# Side-chain swaps in a minibinder against an HxlR family regulator

The target is an HxlR family transcriptional regulator from Sinomicrobium oceani.

Target sequence: MPFSTRETSEKTNVKPVSVLFDLLGRSRAVDILWYLSSGTRTFRKLRDHCSPVSPTTLDKRLKELIQGCLIEKIPEGYALTTQGKDILEILKPLEPWATQWASMFEKP

Starting minibinder: PSPEEIDAQDERNAQELMKMLEDEAENDDILALFGKMTVPSLARVVARVVLRSGSREDVMRAPILGLYFLYLNA

This is the structural model for those sequences.
Amino acid sequence: MPFSTRETSEKTNVKPVSVLFDLLGRSRAVDILWYLSSGTRTFRKLRDHCSPVSPTTLDKRLKELIQGCLIEKIPEGYALTTQGKDILEILKPLEPWATQWASMFEKP
Amino acid sequence: PSPEEIDAQDERNAQELMKMLEDEAENDDILALFGKMTVPSLARVVARVVLRSGSREDVMRAPILGLYFLYLNA
Repeated sequence: MPFSTRETSEKTNVKPVSVLFDLLGRSRAVDILWYLSSGTRTFRKLRDHCSPVSPTTLDKRLKELIQGCLIEKIPEGYALTTQGKDILEILKPLEPWATQWASMFEKP
Repeated sequence: PSPEEIDAQDERNAQELMKMLEDEAENDDILALFGKMTVPSLARVVARVVLRSGSREDVMRAPILGLYFLYLNA
């Protein structure tokens, strides 16, 4: 498992779903995946999309997503892998579900 | 506590969470904030942020971290 070589080298009982939650919960992680769903993007386009974000934070996030096999670097920029497309399809229903779920708390 | 006191506390927590999300706080800082809440309060606070956010970042990050917190504490 590529993203586990360093992060999970520690001697712990870390479940894979916990590693996935932690990665997807990081600032800009899902935002990047979503933006890449429409095509390959250069670093500059990603930075502009995620603005304001520090270039250091963006670079770190991209490396983490590559290590997690969700995106890959190609000559034209960054693109979703098959795994990245799969997890994004799982995440897409979450946005409207969360909005509908959240609306249940508007009434006292 | 009265419903008004609960709502005021939920509002303070929601404002703090929105500020943390805007400031790109680390996961652990947001999880620590959730740790100061009951599960019903966490749900209400996350919901409040989702409904008020104008950004996909906050709409996705808040519930993902909320679910992550609940998973860690199951």

All structures and binding changes here come from a prediction model, and none was measured in the lab.

## R61L

The predicted effect of R61L on affinity is strongly detrimental. In helix 4 of the binder, R61 hydrogen-bonds to the backbone of target G25 and lies against G25, R26 and S27. Leucine's side chain cannot donate that bond, which may be why the model no longer places the binder reliably.

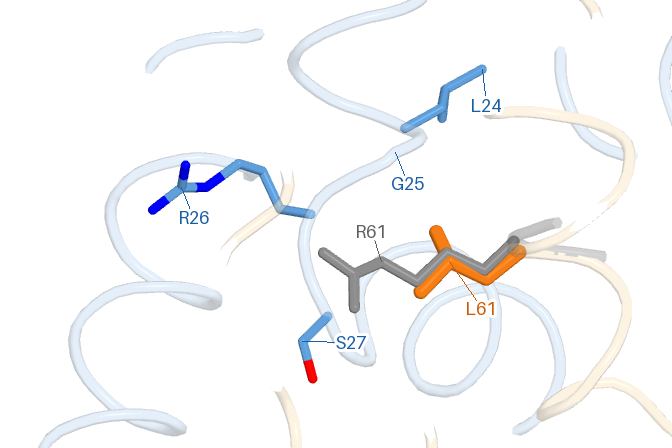
R61L near target L24, G25, R26 and S27, with the old side chain gray, the new one orange and target residues blue. Each close-up shows one of several predicted models, with close polar atoms joined by dashes; the text follows the consensus of the predictions, so the two can differ.

## A43R

Binding strength for the A43R variant is modelled as far lower than for the working design, still the starting sequence. A43, in helix 3, sits against target W101 and F105. With arginine, the docking becomes uncertain, possibly because a charge is unwelcome at this spot on the aromatic patch.

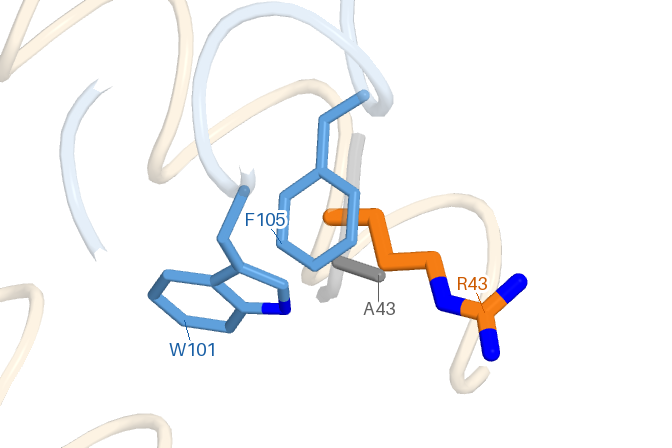
A43R beside target W101 and F105.

## N27D

Once N27D is introduced, the design is expected to bind much more weakly. N27, in helix 2, hydrogen-bonds to both the side chain and backbone of target D22 and touches R26. Aspartate removes the amide donor and brings a negative charge up to D22, a likely reason that no convincing complex emerges.

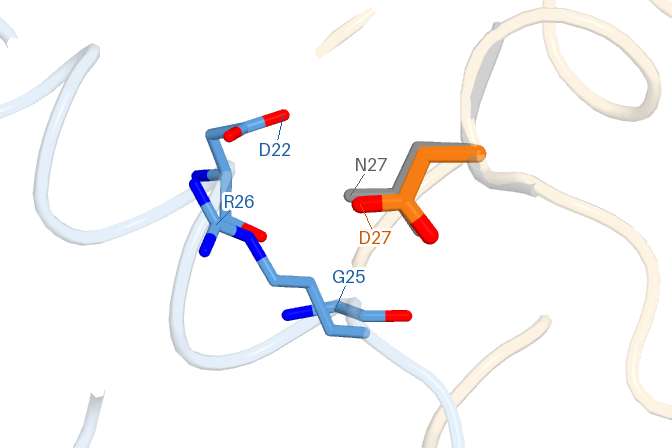
N27D, laid onto the earlier design's pose, with target D22, G25 and R26.

## I64K

For I64K, the computed effect on affinity is very harmful. I64, in helix 4, nestles against target L24 and L94, while the lysine variant has no dependable placement. Burying a charge between leucines is probably too costly.

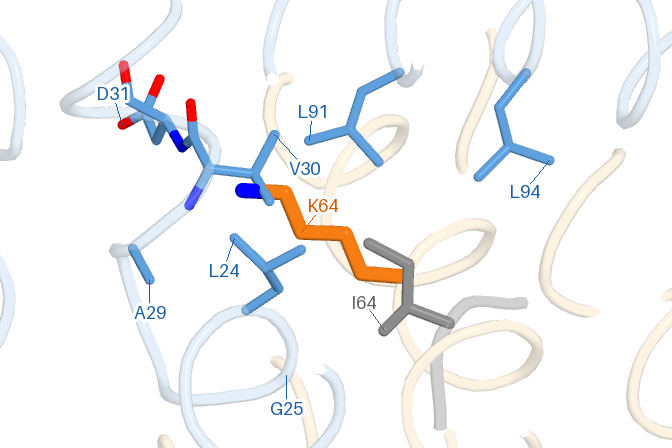
I64K, laid onto the earlier design's pose, with target residues including L24, V30, L91 and L94.

## V50E

Predicted binding for V50E falls well below that of the working design. V50, in helix 3, makes a nonpolar contact with target A102. Glutamate leaves the binding mode unresolved, perhaps because it would shed water against a methyl group that offers nothing in return.

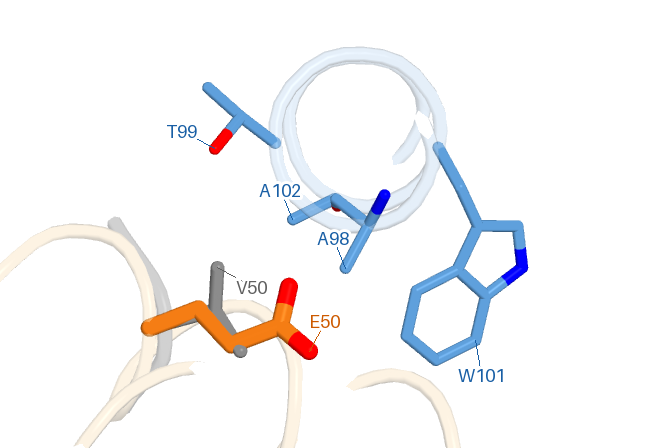
V50E, superimposed on the earlier design's pose, with target A98, T99, W101 and A102.

## A47V

With A47V in place, the model predicts a far weaker binder. A47, in helix 3, fits against target W101, A102 and F105. Valine is also nonpolar, yet the model cannot settle on a complex, suggesting too little room for a branched side chain.

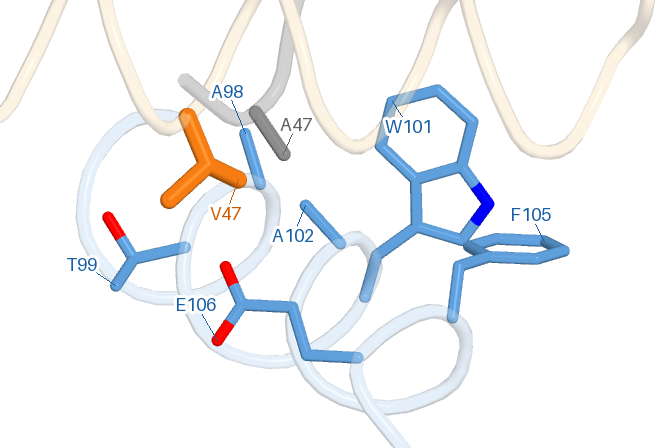
A47V with target residues including W101, A102 and F105.

## E57D

The expected effect of E57D on affinity is beneficial. E57, in helix 4, touches target R28 and hydrogen-bonds to its backbone, but lies near the like-charged target D31. The shorter aspartate keeps both R28 interactions, adds contact with S27 and is no longer close to D31. Binder M60 also picks up target W34. A snugger fit to the loop, perhaps with less repulsion, could explain the gain. E57D joins the working design.

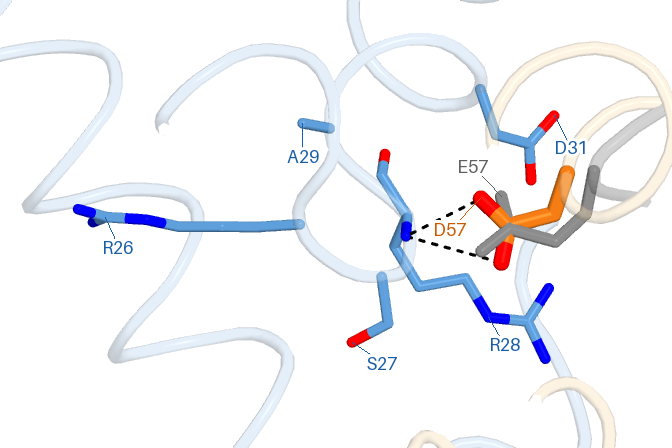
E57D near target S27, R28 and D31.

## L65R

The L65R variant is predicted to bind far less strongly than the new working design. L65, in helix 4, rests on target G25, and with arginine the binder's position becomes doubtful. Glycine offers no partner for the charge, and target R26 next door may repel it.

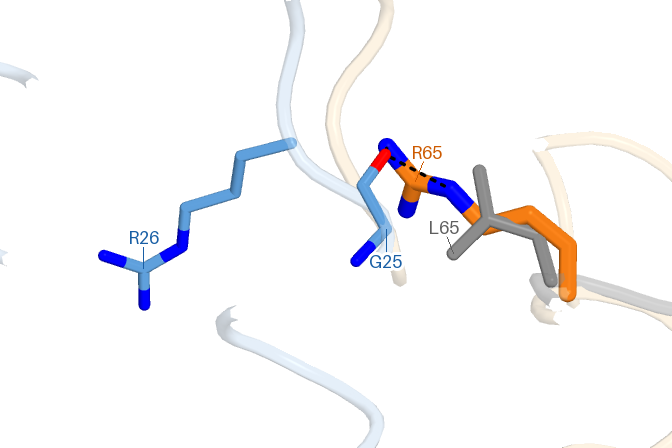
L65R beside target G25 and R26.

## Q15E

Once Q15E is made, the design becomes a tighter binder in the prediction. Position 15 is in helix 1, and neither glutamine nor glutamate consistently touches the target, so the contacts do not explain the gain. The swap is kept alongside E57D.

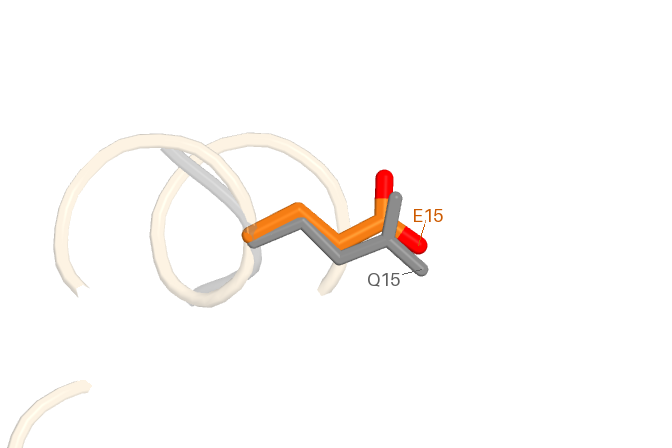
Q15E, with no target residue close enough to be drawn.

## P63I

The modelled effect of P63I on affinity is favorable. P63, in helix 4, only grazes target A98, whereas isoleucine sits against both L94 and A98. It plausibly fills out this hydrophobic surface and restores a backbone NH to the binder's helix.

The neighbors adjust: binder M60 leaves target L94, and binder R61 stops packing against G25 but keeps its hydrogen bond. Binder D57 now touches target D31, so that like-charge pairing appears tolerable. The working design becomes Q15E/E57D/P63I.

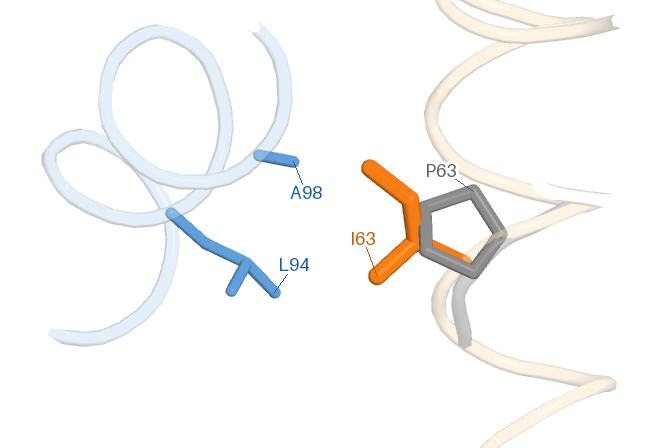
P63I against target L94 and A98.

## A47E

Computed binding strength for A47E is lower than for the working design. Glutamate keeps alanine's contact with target A102 but loses W101 and F105. Binder R44, V46 and V50 also lose their contacts with target F105, W101 and A98, respectively. New contacts, from binder P3 and I6 to target P108 and from binder V39 to F105, do not make up for this. As with valine, the larger side chain seems to spoil the close seating of helix 3.

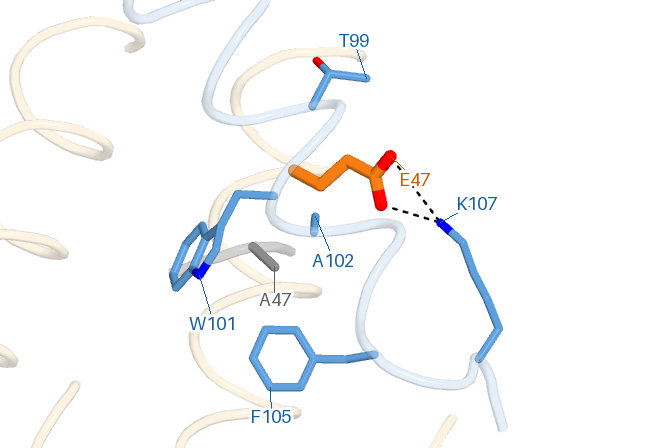
A47E with target residues including W101, A102 and F105.

## R61K

Introducing R61K gives a much weaker predicted binder. Lysine keeps the positive charge and the packing on target R26 and S27, but hydrogen-bonds to S27 instead of the G25 backbone. Elsewhere, binder R56 packs against target E95, binder Y71 reaches target K15, and binder D57 moves away from target D31. Together with R61L, this suggests that arginine's reach and its bond to G25 matter more than charge alone.

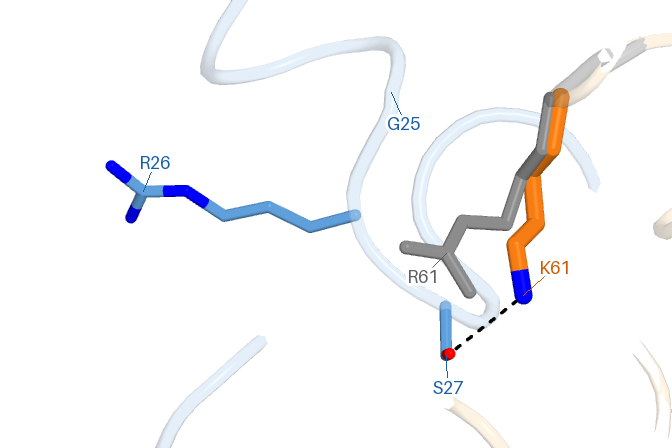
R61K beside target G25, R26 and S27.

## A43M

No real effect on affinity is expected from A43M. In the working design, A43 only brushes target W101 and F105. Methionine contacts both more fully, without a payoff, and is not kept. Since a long neutral side chain fits, arginine's trouble here probably came from its charged tip rather than its length.

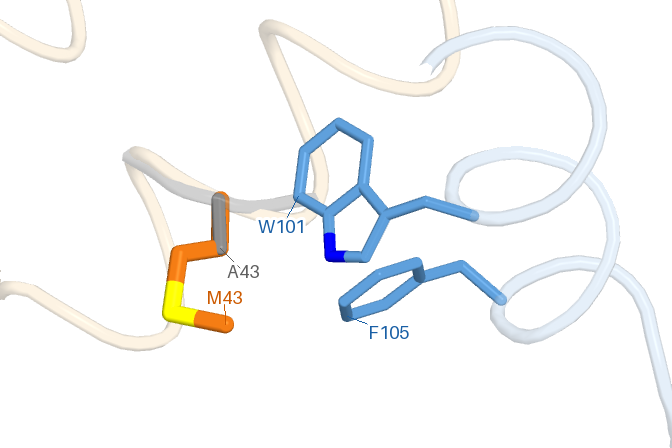
A43M beside target W101 and F105.

## Y68K

Binding for the Y68K variant is predicted to be weaker than for the working design. Y68, in helix 4, covers target S18, F21 and D22. Lysine still touches F21 and D22 and forms a salt bridge with D22, but gives up S18.

Elsewhere, binder E26 gains a salt bridge with target R26, binder Y71 reaches target K15, and binder D57 draws away from target D31, while binder M60 loses target W34 and E95. The new charge pairs apparently cannot replace the ring's broad surface and the lost packing.

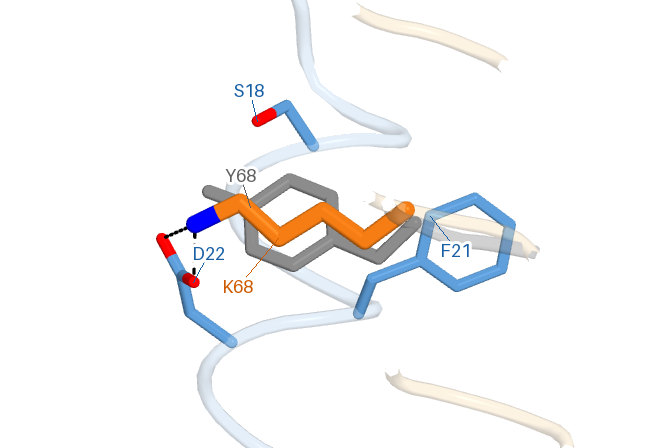
Y68K with target S18, F21 and D22.

## E24R

With E24R, the modelled binder is neither appreciably tighter nor weaker. E24, in a binder loop, touches target S27 and forms a salt bridge with R28. Arginine lies against both, putting like charges together, while binder D57 loses its packing on R28 and its proximity to D31. The salt bridge therefore looks dispensable. The working design keeps E24.

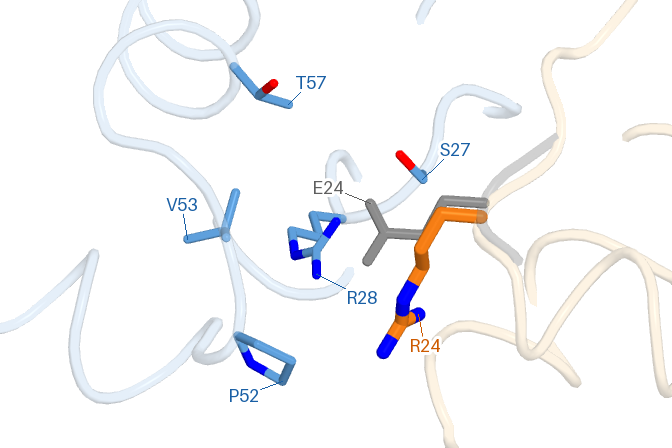
E24R near target S27, R28, P52, V53 and T57.

## R44V

The predicted effect of R44V on affinity is negligible. R44, in helix 3, leans on target F105, and valine does the same. This contact seems to need neither length nor charge, and the swap is not carried forward.

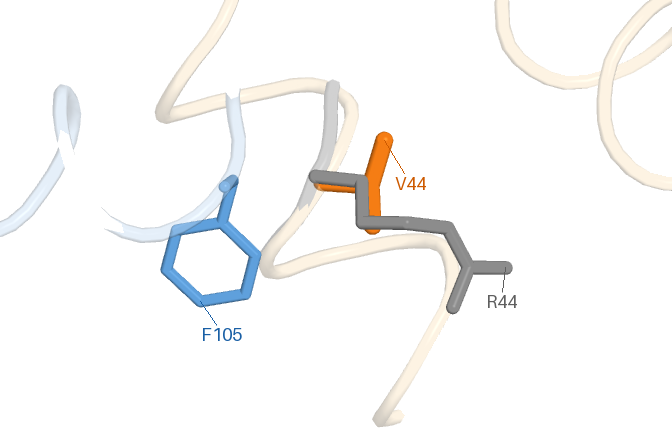
R44V beside target F105.

## E24D

Expected binding strength for E24D is about level with the working design. Aspartate preserves glutamate's contact with target S27 and its salt bridge with R28, and binder D57 is no longer near target D31. Like E24R, this points to a permissive loop position. The working design is unchanged.

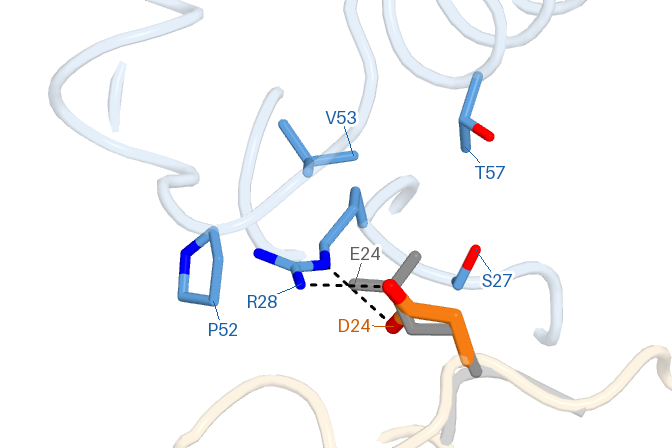
E24D near target S27, R28, P52, V53 and T57.

## The final design and what the target wants

The best design is Q15E/E57D/P63I, predicted to bind far better than the start and with a confidently modelled interface.

Final sequence: PSPEEIDAQDERNAEELMKMLEDEAENDDILALFGKMTVPSLARVVARVVLRSGSRDDVMRAIILGLYFLYLNA

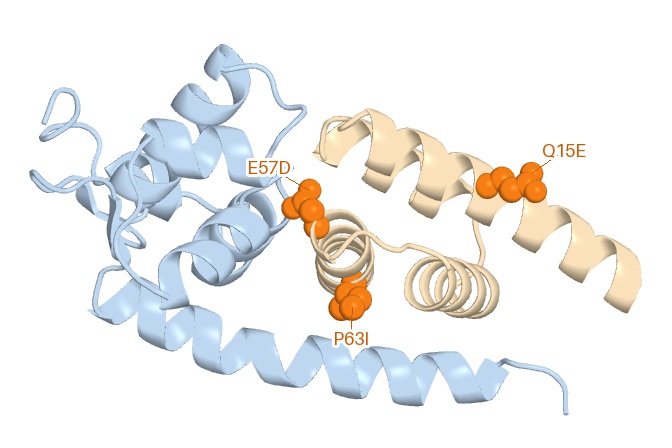
The whole final complex, with the target pale blue, the binder pale orange and side chains that differ from the start as orange spheres.

The predictions favor nonpolar packing from helices 3 and 4 of the binder. Against target W101, A102 and F105, binder position 47 does best as alanine. Binder V50, I63, I64 and L65 suit the surface formed by target L24, G25, L94, A98 and A102, and aromatic Y68 suits target S18, F21 and D22. Binder V46, L51, R56, M60, L67 and Y71 also line the interface, but their preferences are untested.

The favored polar contacts are specific: the amide of binder N27 with target D22, binder R61 with the backbone of target G25, and the short acid D57 with the backbone of target R28. Binder E15 is also preferred, for no evident reason at the interface.

Binder positions 24 and 44 look tolerant, and 43 accepts methionine, though none of those swaps improves predicted binding. The things to avoid are extra bulk at 47, aspartate at 27, leucine or even lysine at 61, and the charged replacements tried at 43, 50, 64, 65 and 68, even where a new salt bridge forms.